A binder for this site on the Paenibacillus phage tail assembly protein faces a problem of mixed chemistry. The largely helical surface sets oily side chains among small polar groups and positively charged lysines and arginines, and covering one kind means coming close to the others.

Target: MANEKNTASEADERVYTLSRPFDFEGETITELTLDFGRLVGDDLLKVDKIIAGDSSAQSFVKALSMPYQLHIAALAANKPYEIFAKMPAKDVSKIALRAQSFLLG

Starting minibinder, 89 residues: SYDEVYNLQKAIKKLIKEIMKEHPSYKEYLKEVDRGVDALIFMFEIIVNDEDEGEASEAEKKEAYEMAAKNLRKILKRLEDMKAFLDAQ

Predicted structure:
């Protein structure tokens, strides 16, 4: 009981709470857990493959690309990319900015 | 602050134009960077001008411009490093 009140992540910085719930694949989505820290280089290479581009020449540009940011965020949340299609634009923008911060290091 | 976001945007846009003039072979690449900066500002403005959920709280606005400014500072640094590298060629 004492440990539950003393978490630095009690607001859990990985957890993004949506401005309003929405339905996706028969589930009501109220939050995403954006675990960027678990991603490794192979995860980034997989996103490169999905978006299709010369990865070495475009790494900085990719960090600025909203589709790339959202693909990375989807991986971090263990959700399909399509989850963003019906998500409120404010939430998509906040999630994209969080992914962008991660990508820019 | 709110002013810092737009001041950083202006500094970045100026630097992009300078690099494009001095190193024309990078023009198309820098156009993509410029579009990315525009997209960042657009996302920031969607967050702070949120009319759908009522007024954004002051805490929400502060988080937004801290994140936007953080990302813009990283972008500016990368462009400054690019310019220094290209100028040294």
């Amino acid at each position: 009981m004492a440990n539950e009140k003393n978490t630095a992540s009690e607001a859990d910085e990985r957890v993004y709470t949506l401005s309003r719930p929405f339905d996706f694949e028969g589930e009501t989505i109220t939050e995403l857990t954006l675990d960027f820290g678990r991603l490794v280089g192979d995860d980034l290479l997989k996103v490169d493959k999905i978006i299709a581009g010369d990865s070495s020449a475009q790494s900085f540009v990719k960090a600025l690309s909203m589709p790339y940011q959202l693909h990375i965020a989807a991986l971090a949340a263990n959700k399909p990319y399509e989850i963003f299609a019906k998500m409120p634009a404010k939430d998509v923008s906040k999630i994209a900015l969080r992914a962008q911060s991660f990508l820019l290091g | 602050s709110y002013d810092e976001v737009y001041n950083l945007q202006k500094a970045i846009k100026k630097l992009i134009k300078e690099i494009m003039k001095e190193h024309p072979s990078y023009k198309e690449y820098l156009k993509e960077v410029d579009r990315g900066v525009d997209a960042l500002i657009f996302m920031f403005e969607i967050i702070v001008n949120d009319e759908d959920e009522g007024e954004a709280s002051e805490a929400e606005k502060k988080e937004a411009y801290e994140m936007a400014a953080k990302n813009l500072r990283k972008i500016l640094k990368r462009l400054e490093d690019m310019k220094a590298f290209l100028d040294a060629q």

All structures and binding effects here are predicted by computer, not measured at the bench. Each design applies its swaps to the baseline, the best binder so far.

## Design 1

L40K+I46K+E53H+M67E is predicted to diminish binding sharply. In the baseline, binder L40 and M67 rest on target L97, binder I46 meets target A89, and binder E53 pairs with target R20. The variant has no reliable docked structure, but putting charges at these nonpolar contacts is a plausible cause.

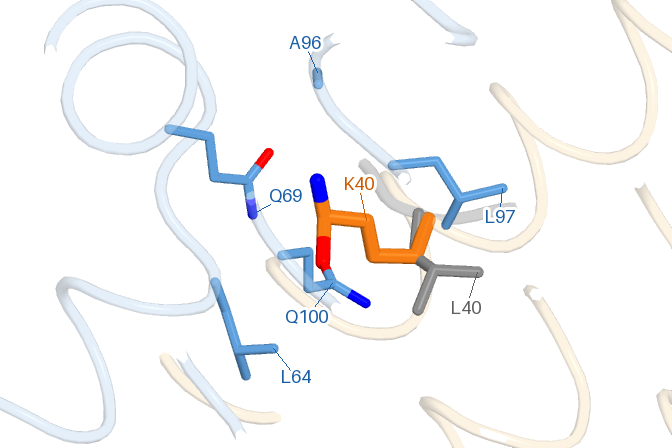
L40K near target L97 and Q100, with the old side chain gray, the new one orange and target residues blue. Each close-up shows one of several predicted models, with close polar atoms joined by dashes; only those that persist from model to model count as bonds in the text.

## Design 2

A39T+D52E+A56T is predicted to boost binding and becomes the baseline. None of the old residues holds a steady contact. Now T39 grazes target L64 and M66, T56 brushes target K90, and E52 stays free. Such faint contacts do not explain the gain.

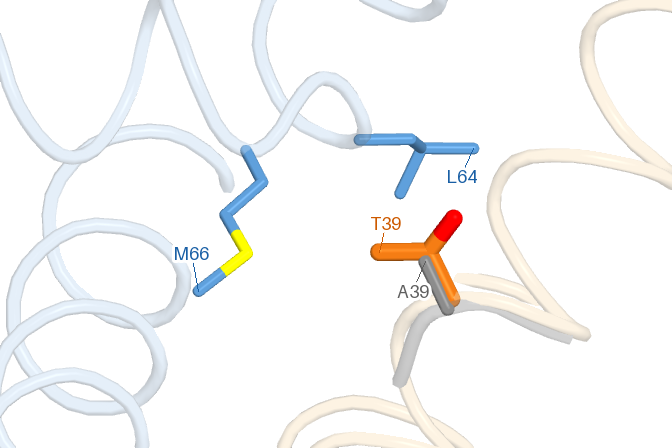
A39T beside target L64 and M66.

## Design 3

With L40R+E63L+M67A, predicted binding is greatly diminished. Binder R40 still lies against target L97 and hydrogen-bonds to target Q100. However, L63 cannot keep the salt bridge to target R98, and the short A67 no longer reaches L97. Either loss could matter, as could the added charge beside a leucine.

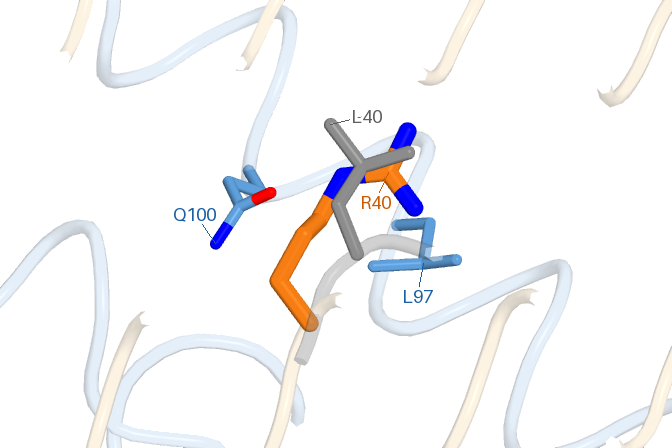
L40R with target L97 and Q100.

## Design 4

I46V+G54I+M67L+K74N leaves predicted binding about level, so the baseline stands. Binder V46 keeps target A89 and S93, I54 loses a faint touch on target K90, and L67 adds target R98. Binder N74 moves a backbone hydrogen bond from target S101 to L104 and releases G105. These small trades may cancel.

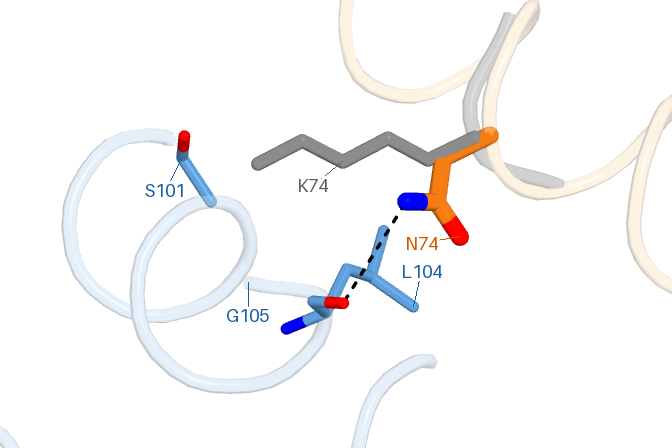
K74N with target S101, L104 and G105.

## Design 5

E55G+R78H is predicted to boost binding, and both swaps carry forward. Binder H78 stays against target F60 but gives up arginine's hydrogen bond to the target L104 backbone. In the binder's loop, G55 now skims target K90 and T56 settles onto it. Glycine's flexibility may help the loop fit, though neither swap is tested alone.

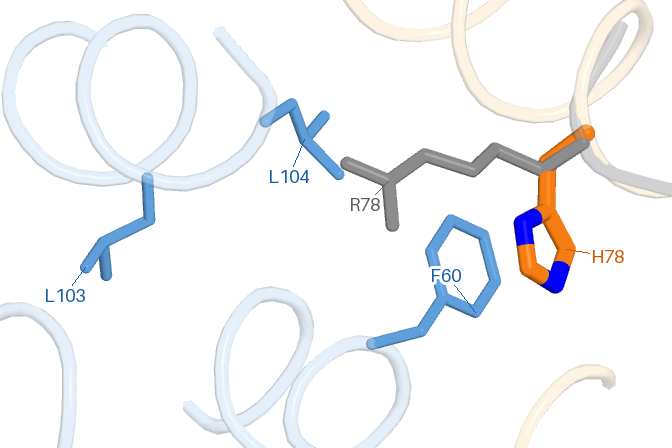
R78H near target F60 and L104.

## Design 6

K21A+M43Q makes little difference to predicted binding and is set aside. Binder position 21 has no lasting contact either way. Binder Q43 retains target M66 and L97 while trading contact with S93 and A96 for a hydrogen bond to target Q69, apparently an even exchange.

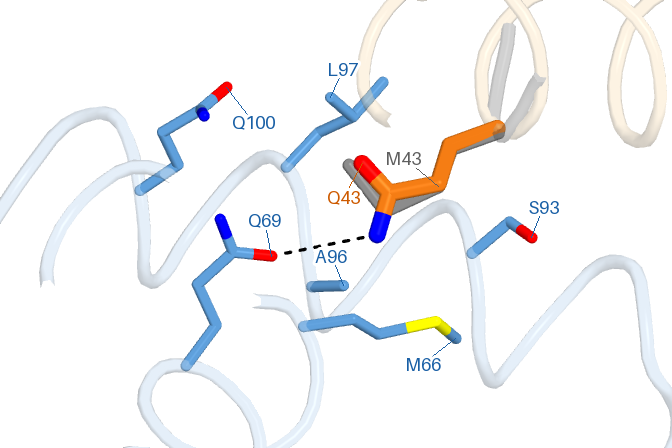
M43Q among target M66, Q69 and L97.

## Design 7

Predicted binding holds steady with K21A+E53D+M67L, and the baseline stays. Binder A21 remains free, and D53 only grazes target S19 and R20. Binder L67 again covers target L97 and R98, suggesting that leucine can fill methionine's hydrophobic role.

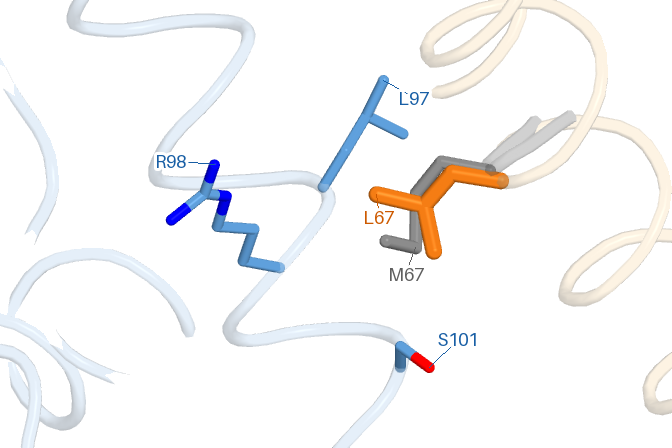
M67L with target L97, R98 and S101.

## Design 8

V33A+I46L+K74A+I75L is predicted to diminish binding. Binder A33 loses target F60, while A74 loses target G105 and the hydrogen bond to the S101 backbone. The leucines change less: L46 shifts from target S93 to K90, and L75 keeps its partners. Trimming side chains to alanine is the likelier cost.

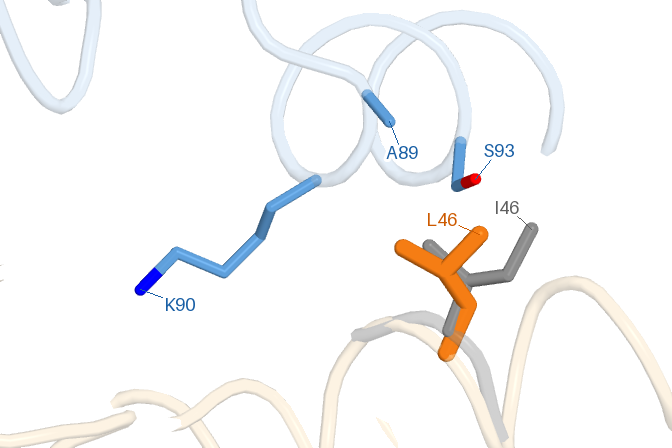
I46L with target A89, K90 and S93.

## Design 9

M43Q+I46T+M67L leaves predicted binding essentially unchanged and is not kept. Binder Q43 again bonds to target Q69, and T46, branched like isoleucine, preserves contact with target A89 and S93. Binder L67 adds target R98, but binder K70 and N71 lose their hydrogen bonds to target S101, perhaps offsetting any benefit.

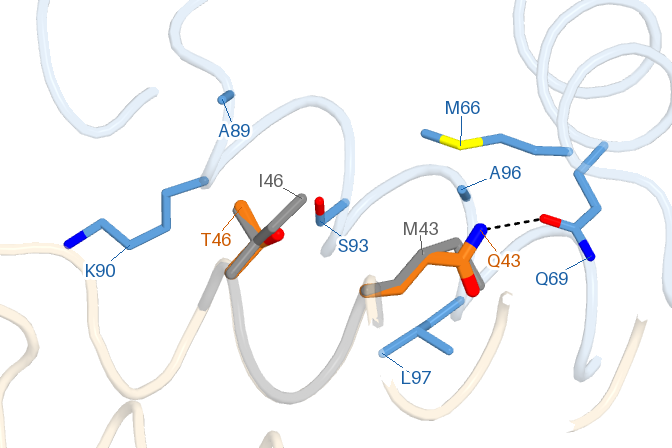
M43Q+I46T with target M66, Q69, A89 and S93.

## Design 10

Binding is predicted to diminish with N71D+H78K. Binder K78 still meets target F60. Binder D71 keeps hydrogen bonds to target Q100 and S101 but loses the one to the L97 backbone. Asparagine can donate a hydrogen to a backbone carbonyl and charged aspartate cannot, which may account for the decline.

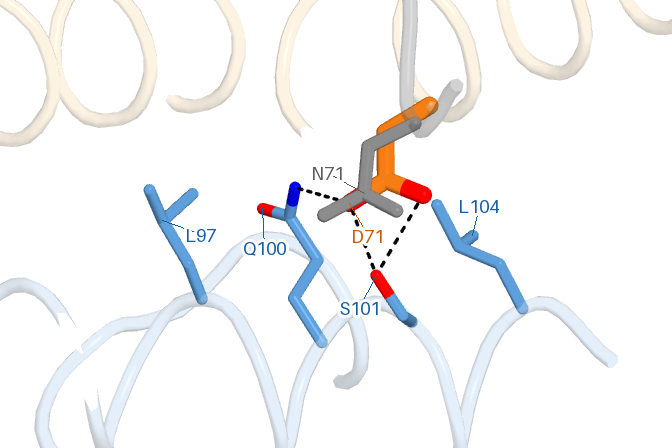
N71D among target L97, Q100, S101 and L104.

## Design 11

Y26E+M43Q+I46T+E53D is predicted to boost binding, making it the new baseline. Binder Q43 gains the hydrogen bond to target Q69, T46 holds target A89 and S93, and D53 stays at the fringe of target R20. Those swaps all appear in earlier neutral designs, and the newcomer, Y26E, has no stable contact before or after. The contacts leave this gain unexplained.

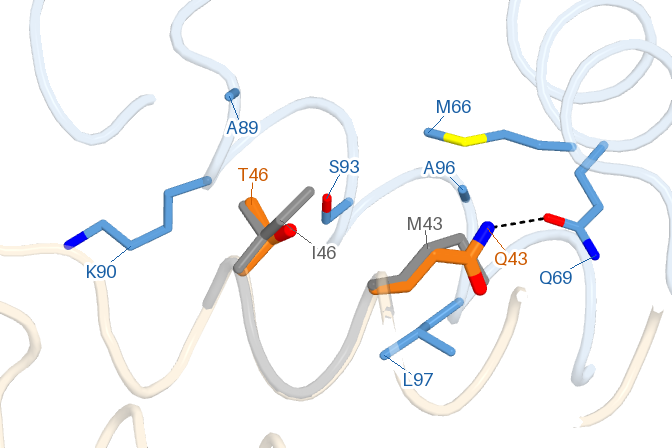
M43Q+I46T facing target Q69, A89, S93 and L97.

## Design 12

D50L+N71Q+K74R is predicted to diminish binding severely. Binder L50 forfeits the salt bridge to target K90, and R74 keeps its bond to the target S101 backbone but leaves G105. Binder Q71 loses the hydrogen bonds to target L97 and Q100 and merely leans on Q100. Glutamine's extra carbon probably misplaces the amide.

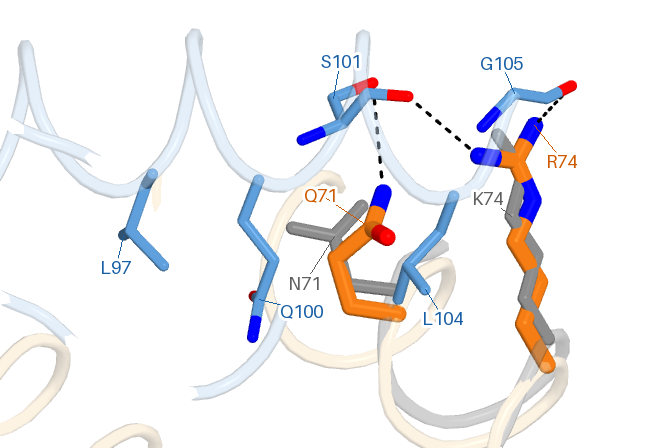
N71Q+K74R with target Q100, S101, L104 and G105.

## Design 13

The pair V33F+E60W is predicted to diminish binding. Binder F33 spreads from target F60 onto V61 and L64, while W60 lies against target K90 and K94 without glutamate's salt bridges. The extra nonpolar contact seemingly fails to repay the lost charge pairing.

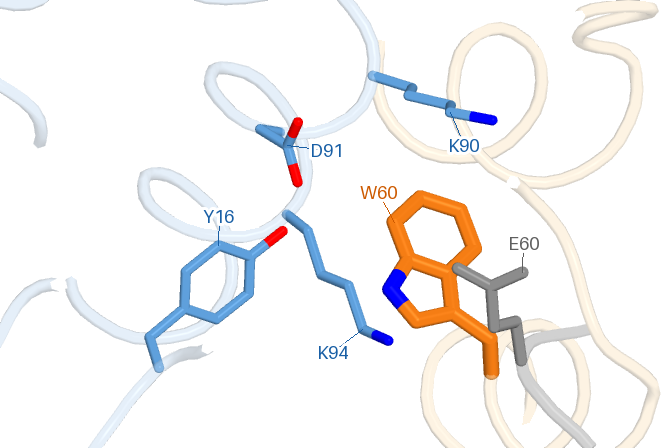
E60W near target K90 and K94.

## Design 14

For I47F+N71Q, predicted binding is sharply diminished. In the baseline, binder I47 nestles among target K90, S93 and K94, and binder N71 bonds to target L97 and Q100. The new complex cannot be modelled with confidence, so crowding by the ring and an overlong amide are only guesses.

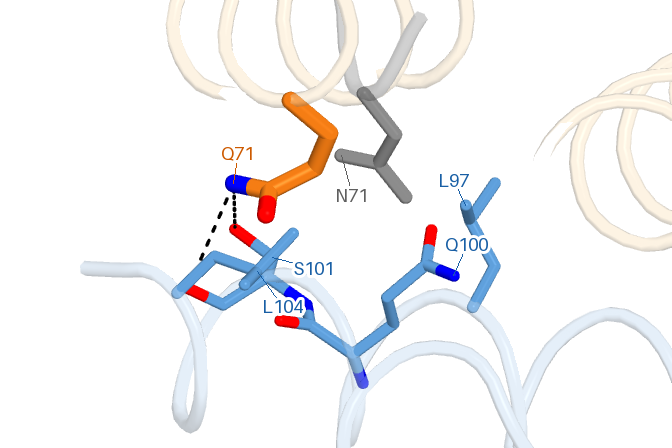
N71Q with target L97, Q100, S101 and L104.

## Design 15

E60Q+E63R+H78F is predicted to diminish binding greatly. Binder Q60 replaces salt bridges to target K90 and K94 with a hydrogen bond to K94. Binder R63 loses target R98, which it would tend to repel, and F78 leaves target F60. Removing acids opposite this basic patch is a likely contributor.

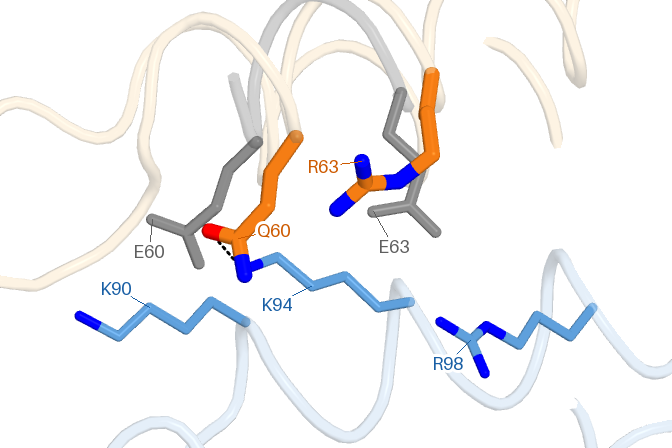
E60Q+E63R with target K90, K94 and R98.

## Design 16

Q43Y+D50A has no clear effect on predicted binding, so the baseline remains. Binder Y43 keeps the hydrogen bond to target Q69 and adds contact with S93 and A96. Binder A50 touches target K90 without a salt bridge. Either that bridge is dispensable or the tyrosine compensates.

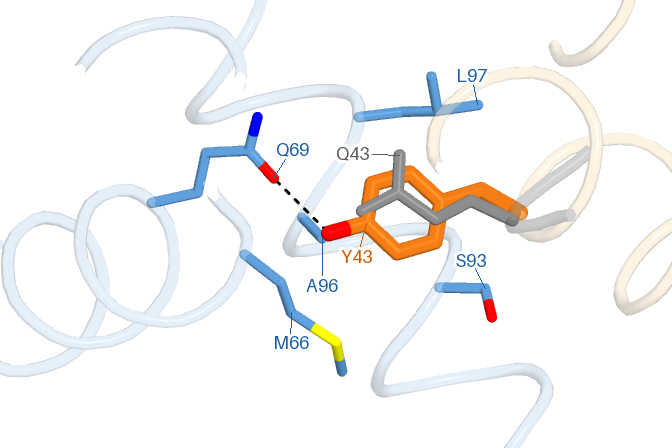
Q43Y among target M66, Q69, S93, A96 and L97.

## Design 17

Y29T+G36Y+M67H+H78V is predicted to diminish binding heavily. Binder T29 nearly loses target Q58 and V61, Y36 presses onto target V61, L64 and S65, and V78 keeps target F60. Binder H67 abandons target L97 for R98 and S101. Binder Q43 also loses target M66, Q69 and L97, hinting that bulk at position 36 displaces its helix.

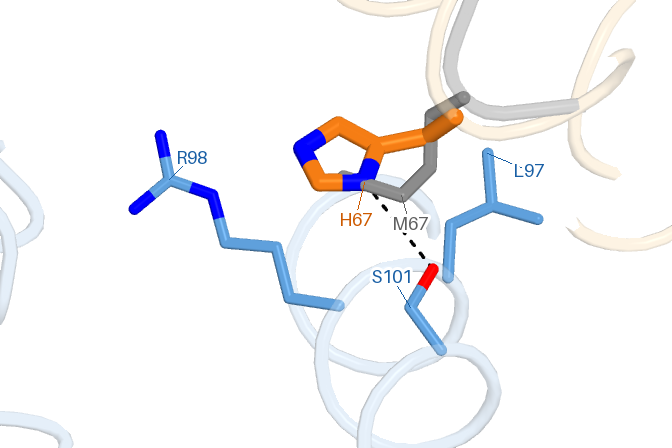
M67H with target L97, R98 and S101.

## What the target wants

Design 11 is the best overall and is predicted to boost binding greatly over the start. It carries Y26E+A39T+M43Q+I46T+D52E+E53D+E55G+A56T+R78H.

Final sequence: SYDEVYNLQKAIKKLIKEIMKEHPSEKEYLKEVDRGVDTLIFQFETIVNDEEDGGTSEAEKKEAYEMAAKNLRKILKHLEDMKAFLDAQ

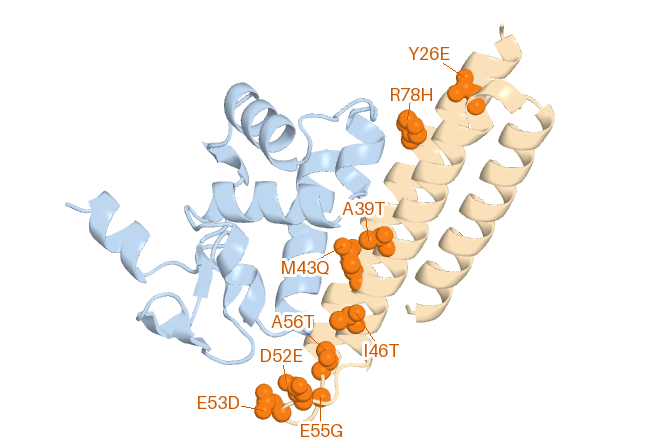
The final complex, with the target pale blue, the binder pale orange and side chains that differ from the start as orange spheres.

Because the swaps come in groups, preferences at single positions are inferences. The predictions favor hydrophobic cover for target L97, from leucine at binder position 40 and methionine or leucine at 67. They also favor keeping binder Y29, V33, I75 and H78 around target F60, V61 and L64.

Among polar contacts, they favor asparagine at binder position 71, bonding to the target L97 backbone and Q100, and a hydrogen-bond donor at 74. Glutamates at binder 60 and 63 complement target K90, K94 and R98, while the binder's loop adds D50 and T56 against K90 and E52 against target R20.

There is latitude at binder position 43, which accepts methionine, glutamine or tyrosine, and at 46, which accepts isoleucine, valine or threonine. The predictions argue against positive charge at 40, small or polar residues at 67, replacing N71, and removing the acids at 60 and 63, even when new contacts appear elsewhere.